The surface that the binder covered was a mostly helical patch on a TetR family transcriptional regulator from Nitriliruptoria. Arginines were spread across it, among histidines, a few nonpolar side chains and short stretches of loop. The binder was a helical miniprotein of 94 residues. All structures and outcomes described here were predicted by computation, and none was measured in an experiment.

The target sequence, possibly one domain of the protein, was: MARSSRKQALLDAALGQFAQHGYEGTSVGTLADEVGVSKAAVSYHFPAKDDLAAELAEPLLDALDAVVPGENANPSWPEGVQHLIERYLDVLLTYPDVATWLEGDRAVRLNAPIGRRLTHINHRMRRAMIGRPLDPRARVAAAVALGALWRPVRNVPLEDVSRNRDLMIESALAPLRVVR

The starting binder sequence was: SEEKDKVIDELEIALDKVNLMLNDFDILPRSSAMEFMTAIAKDLDEMPPTPDIQKLKGLVQNVKDAVSDGASDAKLKSELQKLQKELQRVLAAM

Backbone model:
């Protein structure tokens, strides 16, 4: 097995451990045991558990960052916003294990590097969906929209989400129509 | 204005971070609270120094001091709640 394959095996094991035991319940020792390597070998690739978590989250966060428009963007309503929601959902469906982990693990969102990054991305998403500063009513509507995208990826078989993509899109748009 | 919209944007992000910390306060690591506050303080330092912004800086510093001083969970939570309330007030006034 190539050295890059060993690193990937550690990442795969770590995601499984984080999903099963949570970020706080996962240790270098249990990861090393699962892959069949020493603790030193794990630490060679990932000096800290936070480094491992950040690398696991990075592909999803990078993809979301790429599809969510920057500051001052104002996609057309409803067509531009619908397109944005479609792209956002497709990213979650591309990295469903990471999305499940980040949605379900309260501790990982309080990990400052990951939590800060996700907070900035989702704030841009909420502003793009609402099209104006986030007064309290708009904040609620945006939270419901994002919840409709994230929660079923964790709780529903992916093939059912994919086959009901129109339902997912409409469920996210509905609260926005109340405030737009 | 574009400058006002940028300040509103950054204060909304600060409020999101404070809400995250308060919603899951029971498991909030003190080091994470310090890191979130340091990021918010940096953003506030780059804003026009209005009286509202100066008060927010003071409240951020109070949270950082509570962490550094080893304050009780009740004290830390109380300081975060004061910051949350003031962020909400400033945003509503804008």
């Amino acid at each position: 097995m190539a050295r890059s394959s060993r690193k990937q095996a550690l990442l795969d094991a770590a995601l499984g451990q984080f999903a099963q035991h949570g970020y706080e319940g996962t240790s270098v020792g249990t990861l090393a045991d699962e892959v069949g390597v020493s603790k030193a070998a794990v630490s060679y690739h990932f000096p800290a558990k936070d480094d491992l978590a950040a690398e696991l989250a990075e592909p999803l966060l990078d993809a979301l960052d790429a599809v969510v428009p920057g500051e001052n963007a104002n996609p057309s309503w409803p067509e531009g916003v619908q397109h944005l929601i479609e792209r956002y959902l497709d990213v979650l469906l591309t990295y469903p294990d990471v999305a499940t982990w980040l949605e379900g693990d309260r501790a990982v969102r309080l990990n400052a590097p990951i939590g800060r990054r996700l907070t900035h991305i989702n704030h841009r998403m909420r502003r793009a969906m609402i099209g104006r500063p986030l007064d309290p009513r708009a904040r609620v509507a945006a939270a419901v929209a994002l919840g409709a995208l994230w929660r079923p990826v964790r709780n529903v078989p992916l093939e059912d989400v994919s086959r009901n993509r129109d339902l997912m899109i409409e469920s996210a748009l509905a609260p926005l129509r109340v405030v737009r | 204005s574009e400058e006002k919209d940028k300040v509103i944007d950054e204060l909304e992000i600060a409020l999101d971070k404070v809400n995250l910390m308060l919603n899951d306060f029971d498991i909030l690591p003190r080091s994470s609270a310090m890191e979130f506050m340091t990021a918010i303080a940096k953003d506030l330092d780059e804003m026009p120094p209005t009286p509202d912004i100066q008060k927010l800086k003071g409240l951020v510093q109070n949270v950082k001091d509570a962490v550094s001083d080893g304050a009780s969970d009740a004290k830390l939570k109380s300081e975060l709640q004061k910051l949350q309330k003031e962020l909400q007030r400033v945003l509503a006034a804008m």

In the starting model, the binder's first helix ran along the patch. Its Asp9 and Glu12 met the target's His123 and Arg127, its Asp16 paired with target Arg126, and its Lys17 lay by target Arg116 and His120. Further along, binder Asp24 and Asp26 formed salt bridges with target Arg106, while binder Leu20 and Ile27 rested on target Leu110. The second helix laid Phe36 across the target's Ala112, Gly115 and Arg116.

Trial 1 introduced Asp9Glu, Leu28Gly and Phe36Tyr into the binder, and the modelled interaction became much weaker. Glu9 lost the aspartate's salt bridge to target Arg127 and came near the like charge of target Glu71. Tyr36 formed a hydrogen bond to the backbone of target Leu110 but no longer covered Ala112 and Gly115, and glycine at position 28 may have loosened the binder's loop. The three effects could not be separated, and the starting design was retained.

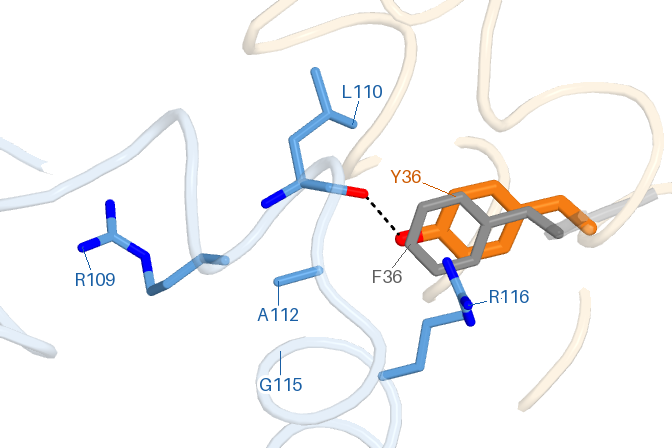
Phe36Tyr beside target Leu110, Ala112 and Arg116, with the old side chain in gray, the new one in orange and target residues in blue. Throughout, dashed lines are the polar contacts of just the one model drawn; the text goes by what most predictions agree on, which may be fewer bonds.

Trial 2 combined Phe36Tyr with Thr50Ser, a pair expected to enhance affinity. Here the tyrosine kept the ring's contacts with target Ala112, Gly115 and Arg116 and added a hydrogen bond to the Arg116 backbone. Binder Asp16 also gained a salt bridge to target Arg139. Position 50, in a loop, made no lasting contact in either form, so the tyrosine was the likelier contributor. Both substitutions were carried forward.

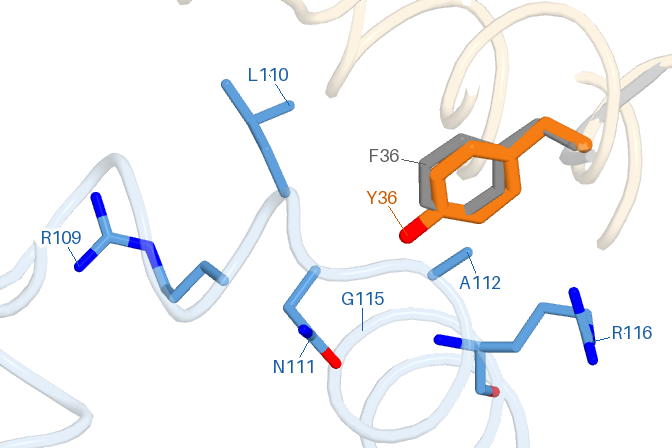
Phe36Tyr with target Ala112, Gly115 and Arg116.

In trial 3, Asp24Tyr weakened the modelled interaction relative to the best design so far. The tyrosine lay against target Arg106, Arg109 and Leu110 and hydrogen-bonded to Arg109, but the salt bridge to Arg106 was gone. Binder Ser32 and Tyr36 also lost their hydrogen bonds to the target backbone, suggesting that the bulky ring made its contacts at the expense of the second helix. It was not kept.

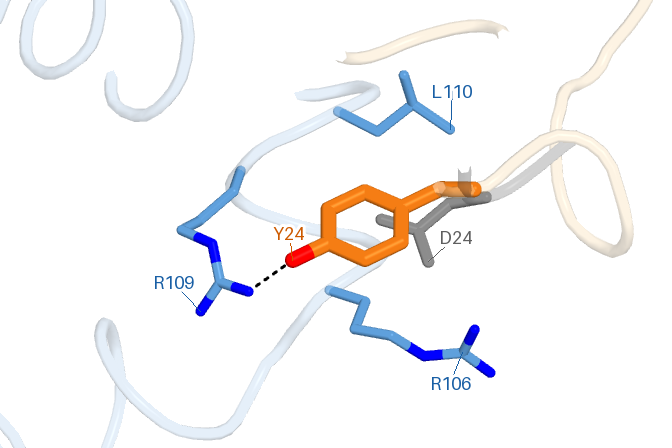
Asp24Tyr among target Arg106, Arg109 and Leu110.

Trial 4 made Asp9Thr and Glu12Tyr together, and predicted affinity fell steeply. Both acids, about a turn apart on the first helix, had formed salt bridges with target Arg127 and hydrogen bonds with His123. The variant could not be placed reliably on the target, so its contacts were unknown. Removing two negative charges at once from this basic region was a plausible cause, and the pair was discarded.

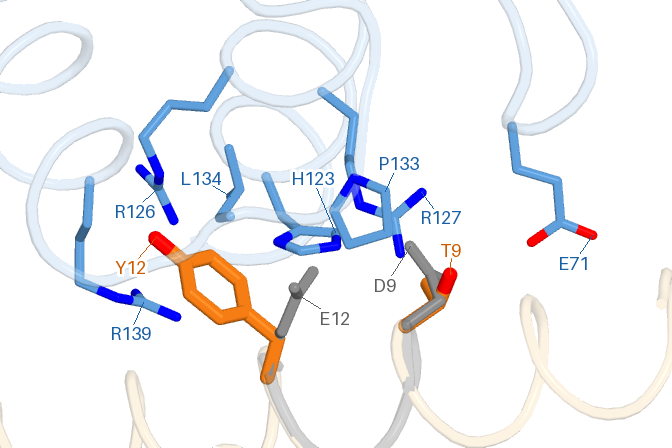
Asp9Thr and Glu12Tyr overlaid on the earlier design's pose, near target His123, Arg127 and Leu134.

Trial 5 applied the reversal Tyr36Phe, which was expected to reduce affinity. Phenylalanine covered the same target residues but, lacking a hydroxyl, could not hydrogen-bond to the backbone of target Arg116. Because binder Ser50 stayed in place, this comparison isolated the benefit of tyrosine and pointed to its hydroxyl as the useful feature. Tyr36 remained.

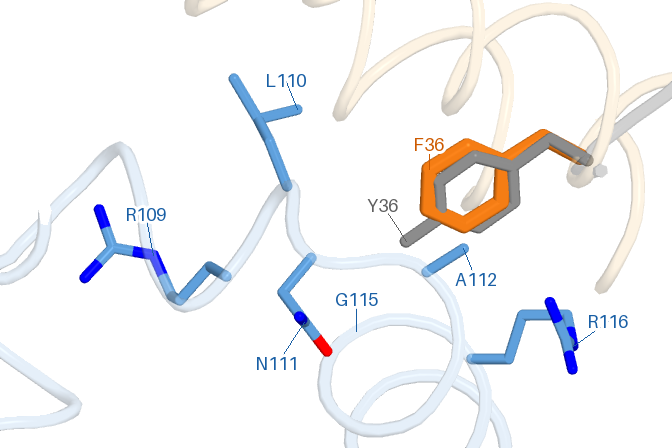
Tyr36Phe against target Ala112, Gly115 and Arg116.

With Asp5Gln, Glu12Leu and Asp26Gly in trial 6, the modelled interaction grew far weaker. Binder Asp5 had only grazed target Arg127, whereas Glu12 had held target His123, Arg127 and Leu134, and Asp26 had paired with target Arg106. No dependable arrangement of the complex emerged. Losing three acids probably lessened the attraction to the arginines, but no single substitution could be blamed, and none was kept.

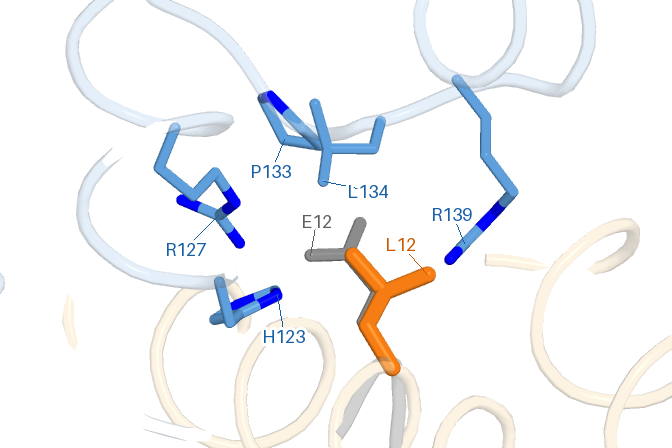
Glu12Leu superimposed on the earlier design's pose, with target His123, Arg127 and Leu134.

Trial 7 brought in Met21Arg, Pro29Thr and Tyr36Lys, together expected to reduce affinity greatly. Binder Met21 and Pro29 had been at the fringe of target Leu110, while Tyr36 had supplied both packing and a hydrogen bond. The variant's position on the target was uncertain. Loss of the ring and the addition of two positive charges near a basic surface were both possible causes, and the set was dropped.

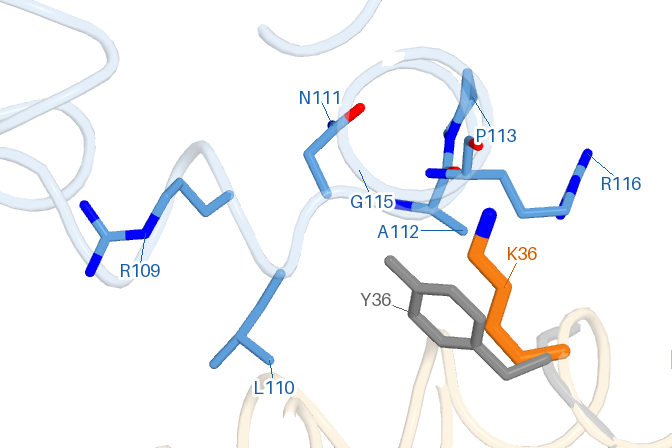
Tyr36Lys laid onto the earlier design's pose, beside target Ala112, Gly115 and Arg116.

Trial 8 tested Asp16Pro alone, and predicted binding was much weaker. The aspartate had bridged target Arg126 and Arg139, and the variant had no well-defined placement. Proline removed the charge and, having no backbone amide hydrogen, probably disturbed the first helix as well. The trial could not distinguish these two costs, and Asp16 was retained.

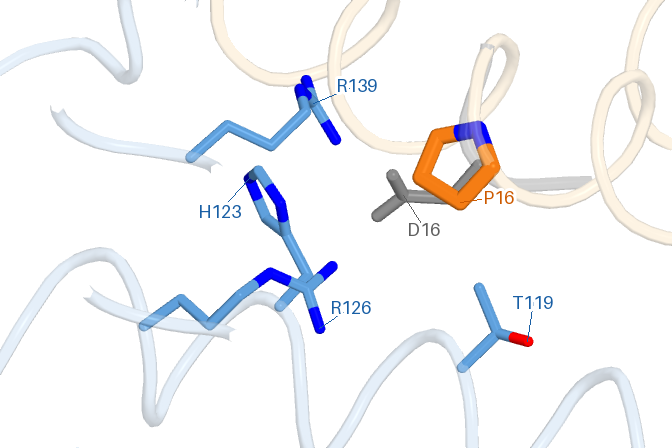
Asp16Pro overlaid on the earlier design's pose, near target Arg126 and Arg139.

Asp24Asn and Ile27Leu, paired in trial 9, lowered the expected affinity. Asn24 made a hydrogen bond to target Arg106 in place of the salt bridge. Leu27 still touched Arg106 and bonded through its backbone to target Asn111, but gave up the isoleucine's packing on Ala107 and Leu110. Binder Ser32 lost its bond to the target backbone too. The differently branched side chain may have reseated the loop, although its effect was not isolated. Neither change was adopted.

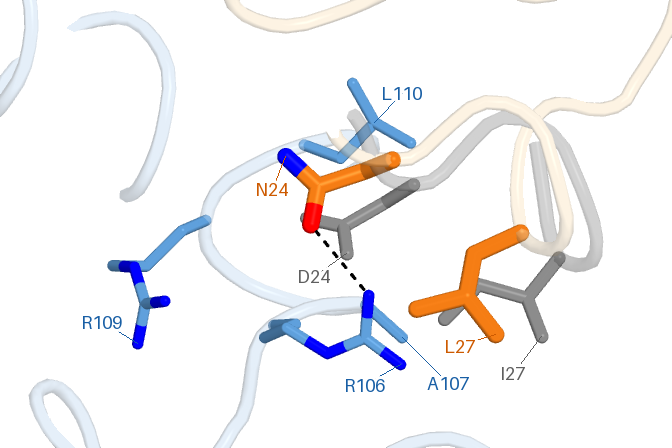
Asp24Asn and Ile27Leu with target Arg106, Ala107 and Leu110.

Trial 10 joined Leu20Tyr to Asp24Gln, and the modelled interaction weakened sharply. Both original residues had rested on target Leu110, and Asp24 had also paired with target Arg106. The variant gave no trustworthy pose from which to read new contacts. Two larger side chains on adjacent helical turns may have crowded this area, and the best design so far stood.

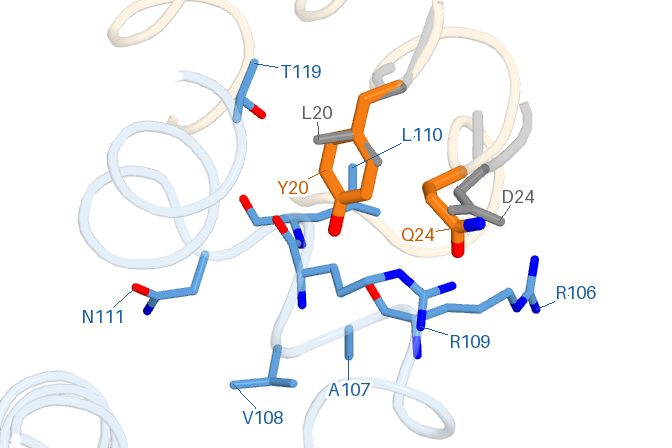
Leu20Tyr and Asp24Gln superimposed on the earlier design's pose, around target Arg106, Arg109 and Leu110.

Trial 11 reversed a charge with Lys17Glu, and the modelled interaction became stronger. The lysine had hydrogen-bonded to target His120 but lay against the positively charged target Arg116. Glutamate formed a salt bridge with that arginine and also touched target Thr119. Nearby, binder Glu12 switched its salt bridge from target Arg127 to Arg139. Turning a likely repulsion into an attraction was the simplest explanation for the gain, and Glu17 joined Tyr36 and Ser50 in the best design so far.

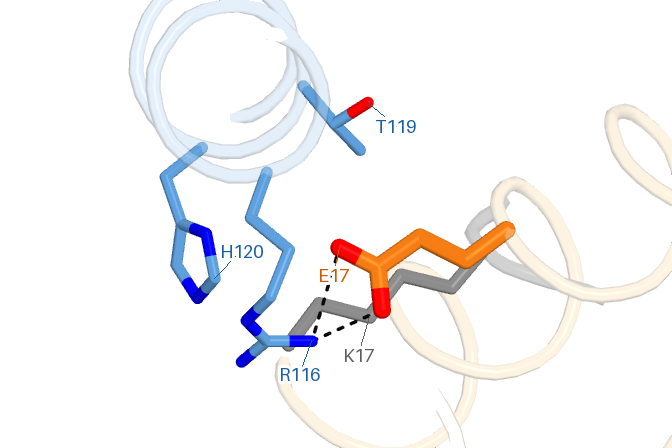
Lys17Glu beside target Arg116, Thr119 and His120.

Trial 12 comprised Asp26Ala, Glu35Arg and Asp43Ser, which were expected to reduce affinity. Ala26 lost the salt bridge to target Arg106, and Ser43, on the second helix, lost one to target Arg116. Arg35 leaned on target Ala112 as the glutamate had. The missing ion pairs and the more positive binder probably accounted for the decline, in unknown shares, and the variant was set aside.

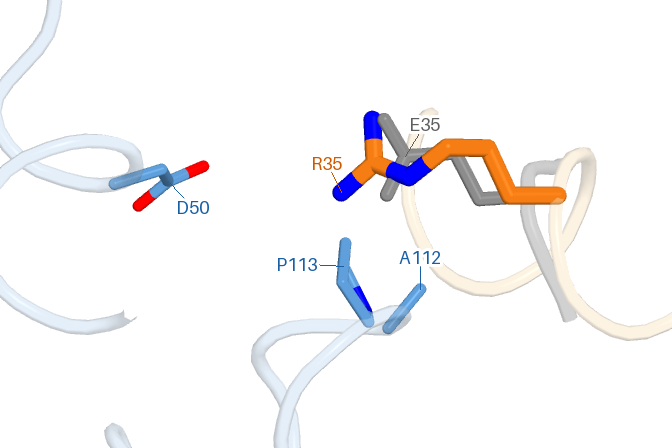
Glu35Arg near target Asp50, Ala112 and Pro113.

In trial 13, Leu28Tyr caused a large drop in predicted affinity. Both side chains only brushed target Leu110, so the direct contacts did not explain the result. Elsewhere, binder Ile27 left target Ala107, and the contacts of binder Asp9 and Glu12 were rearranged. Leucine may have helped to shape the binder's loop, which would also fit the glycine variant of trial 1. Leu28 was kept.

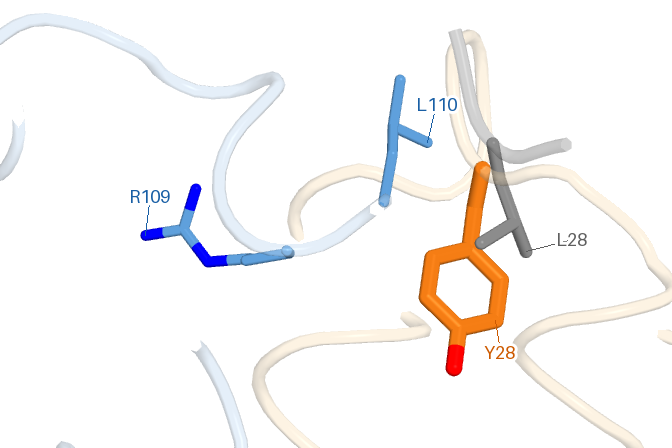
Leu28Tyr with target Arg109 and Leu110.

Trial 14 introduced Asp5Gln and Ser32Gln, leaving the expected affinity about the same. Gln5 settled against target Arg127. Gln32 exchanged the serine's hydrogen bond to the backbone of target Leu110 for one to that of Ala112, and touched Leu110 and Asn111. Losses elsewhere, including the hydrogen bond from binder Asp9 to target His123, may have offset these additions. The pair was not carried forward.

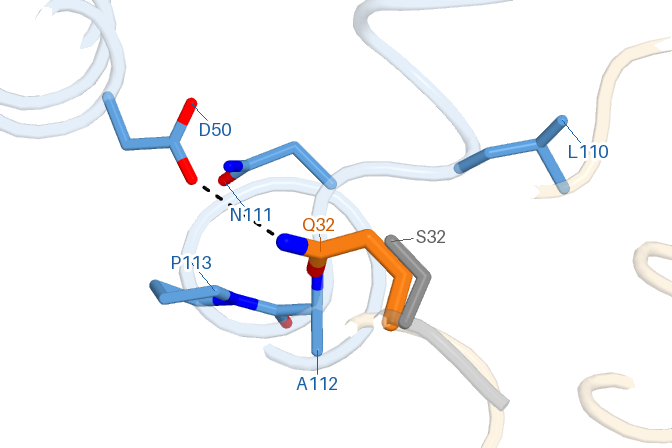
Ser32Gln alongside target Leu110, Asn111 and Ala112.

Glu12Leu, made alone in trial 15, had little effect on the strength of the modelled interaction. Leucine gave up the salt bridge to target Arg139 but packed against that residue and His123, so nonpolar contact apparently compensated. The charge at position 12 was therefore dispensable in this design, although it might have mattered more in trials 4 and 6, before Glu17 was present. Glu12 stayed.

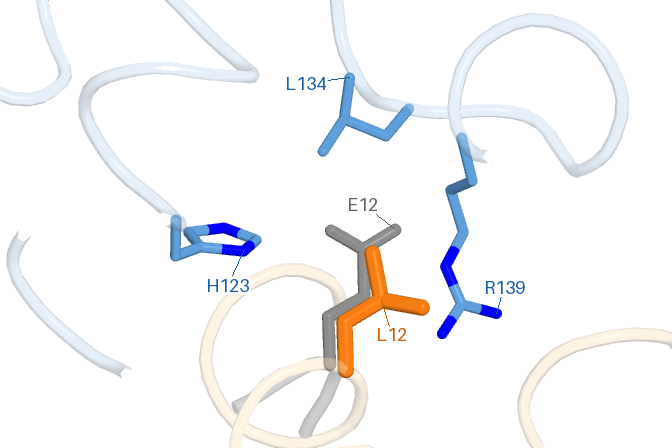
Glu12Leu among target His123, Leu134 and Arg139.

Trial 16 lengthened an acid with Asp24Glu, and predicted affinity was essentially unchanged. Glutamate preserved the salt bridge to target Arg106 and the packing on Arg106 and Leu110. The site seemed to accommodate one more methylene group, in contrast to the tyrosine ring of trial 3. The best design so far kept its aspartate.

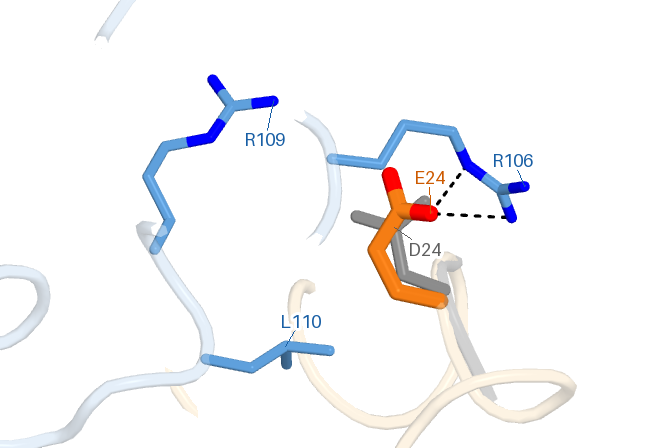
Asp24Glu beside target Arg106, Arg109 and Leu110.

Trial 17 combined Glu12Arg, Glu17Leu and Leu20Ala, and the modelled interaction got weaker. Arg12 placed a positive charge beside target Arg139. Leu17 still touched target Arg116 and Thr119 but could not form the salt bridge, and binder Asp43 lost its own bridge to Arg116. Ala20 scarcely reached target Leu110, where leucine had covered both Arg109 and Leu110. Any of the three could have contributed, and all were discarded.

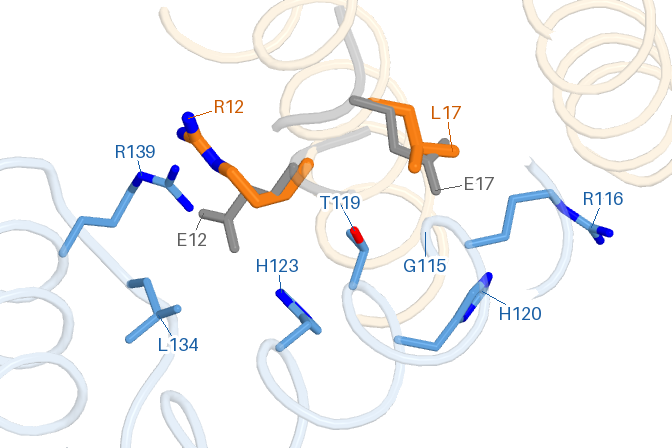
Glu12Arg and Glu17Leu with target Arg116, Thr119, His123 and Arg139.

Trial 18 made Leu15Phe, Asp24Asn and Lys77Arg, a set expected to enhance affinity. Phe15 reached target Arg139, where leucine had made no steady contact, and aromatic rings generally pair well with arginine side chains. Asn24 traded the salt bridge to target Arg106 for a hydrogen bond and, unlike in trial 9, kept its packing on Arg106 and Leu110. Arg77, on the fourth helix, did not engage the target, and binder Glu12 returned to target Arg127. The new ring was a plausible source of the gain, but it was never tested alone. All three were kept.

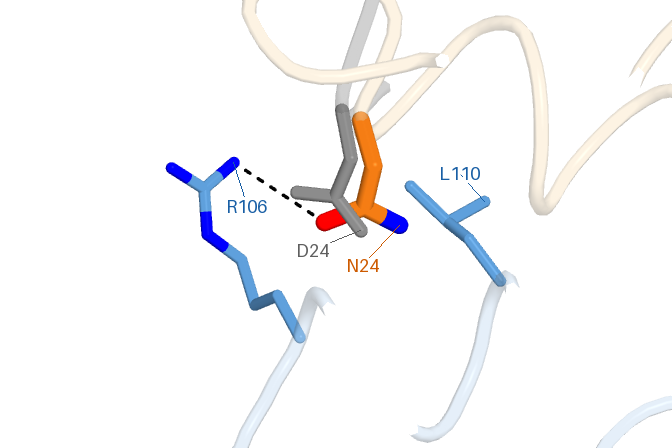
Asp24Asn against target Arg106 and Leu110.

The design from trial 18 was the best overall, with predicted binding far stronger than at the start. It carried Leu15Phe, Lys17Glu, Asp24Asn, Phe36Tyr, Thr50Ser and Lys77Arg.

Its sequence was: SEEKDKVIDELEIAFDEVNLMLNNFDILPRSSAMEYMTAIAKDLDEMPPSPDIQKLKGLVQNVKDAVSDGASDAKLRSELQKLQKELQRVLAAM

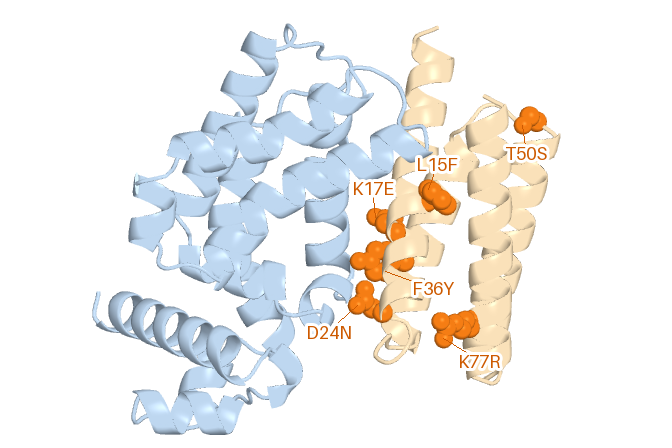
The final complex, with the target in pale blue, the binder in pale orange and the side chains that differ from the start as orange spheres.

Against this target, the predictions favored a binder that met the arginines with acids: Asp9 opposite target Arg127, Asp16 opposite Arg126, Glu17 and Asp43 opposite Arg116, and Asp26 opposite Arg106. The evidence was cleanest for Glu17. They also favored tyrosine at binder position 36, where a ring could pack while its hydroxyl reached the target backbone, and retention of the aliphatic Leu20, Ile27 and Leu28 around target Leu110. An aromatic ring at position 15, next to target Arg139, was promising but unproven. There was some freedom at binder position 12, which accepted glutamate or leucine, and at position 24, which accepted either acid and, in one combination, asparagine. The changes to avoid, according to the predictions, were adding positive charge near the arginines, removing several acids together, putting proline within the first helix, and placing bulky rings at binder positions 24, 28 and probably 20.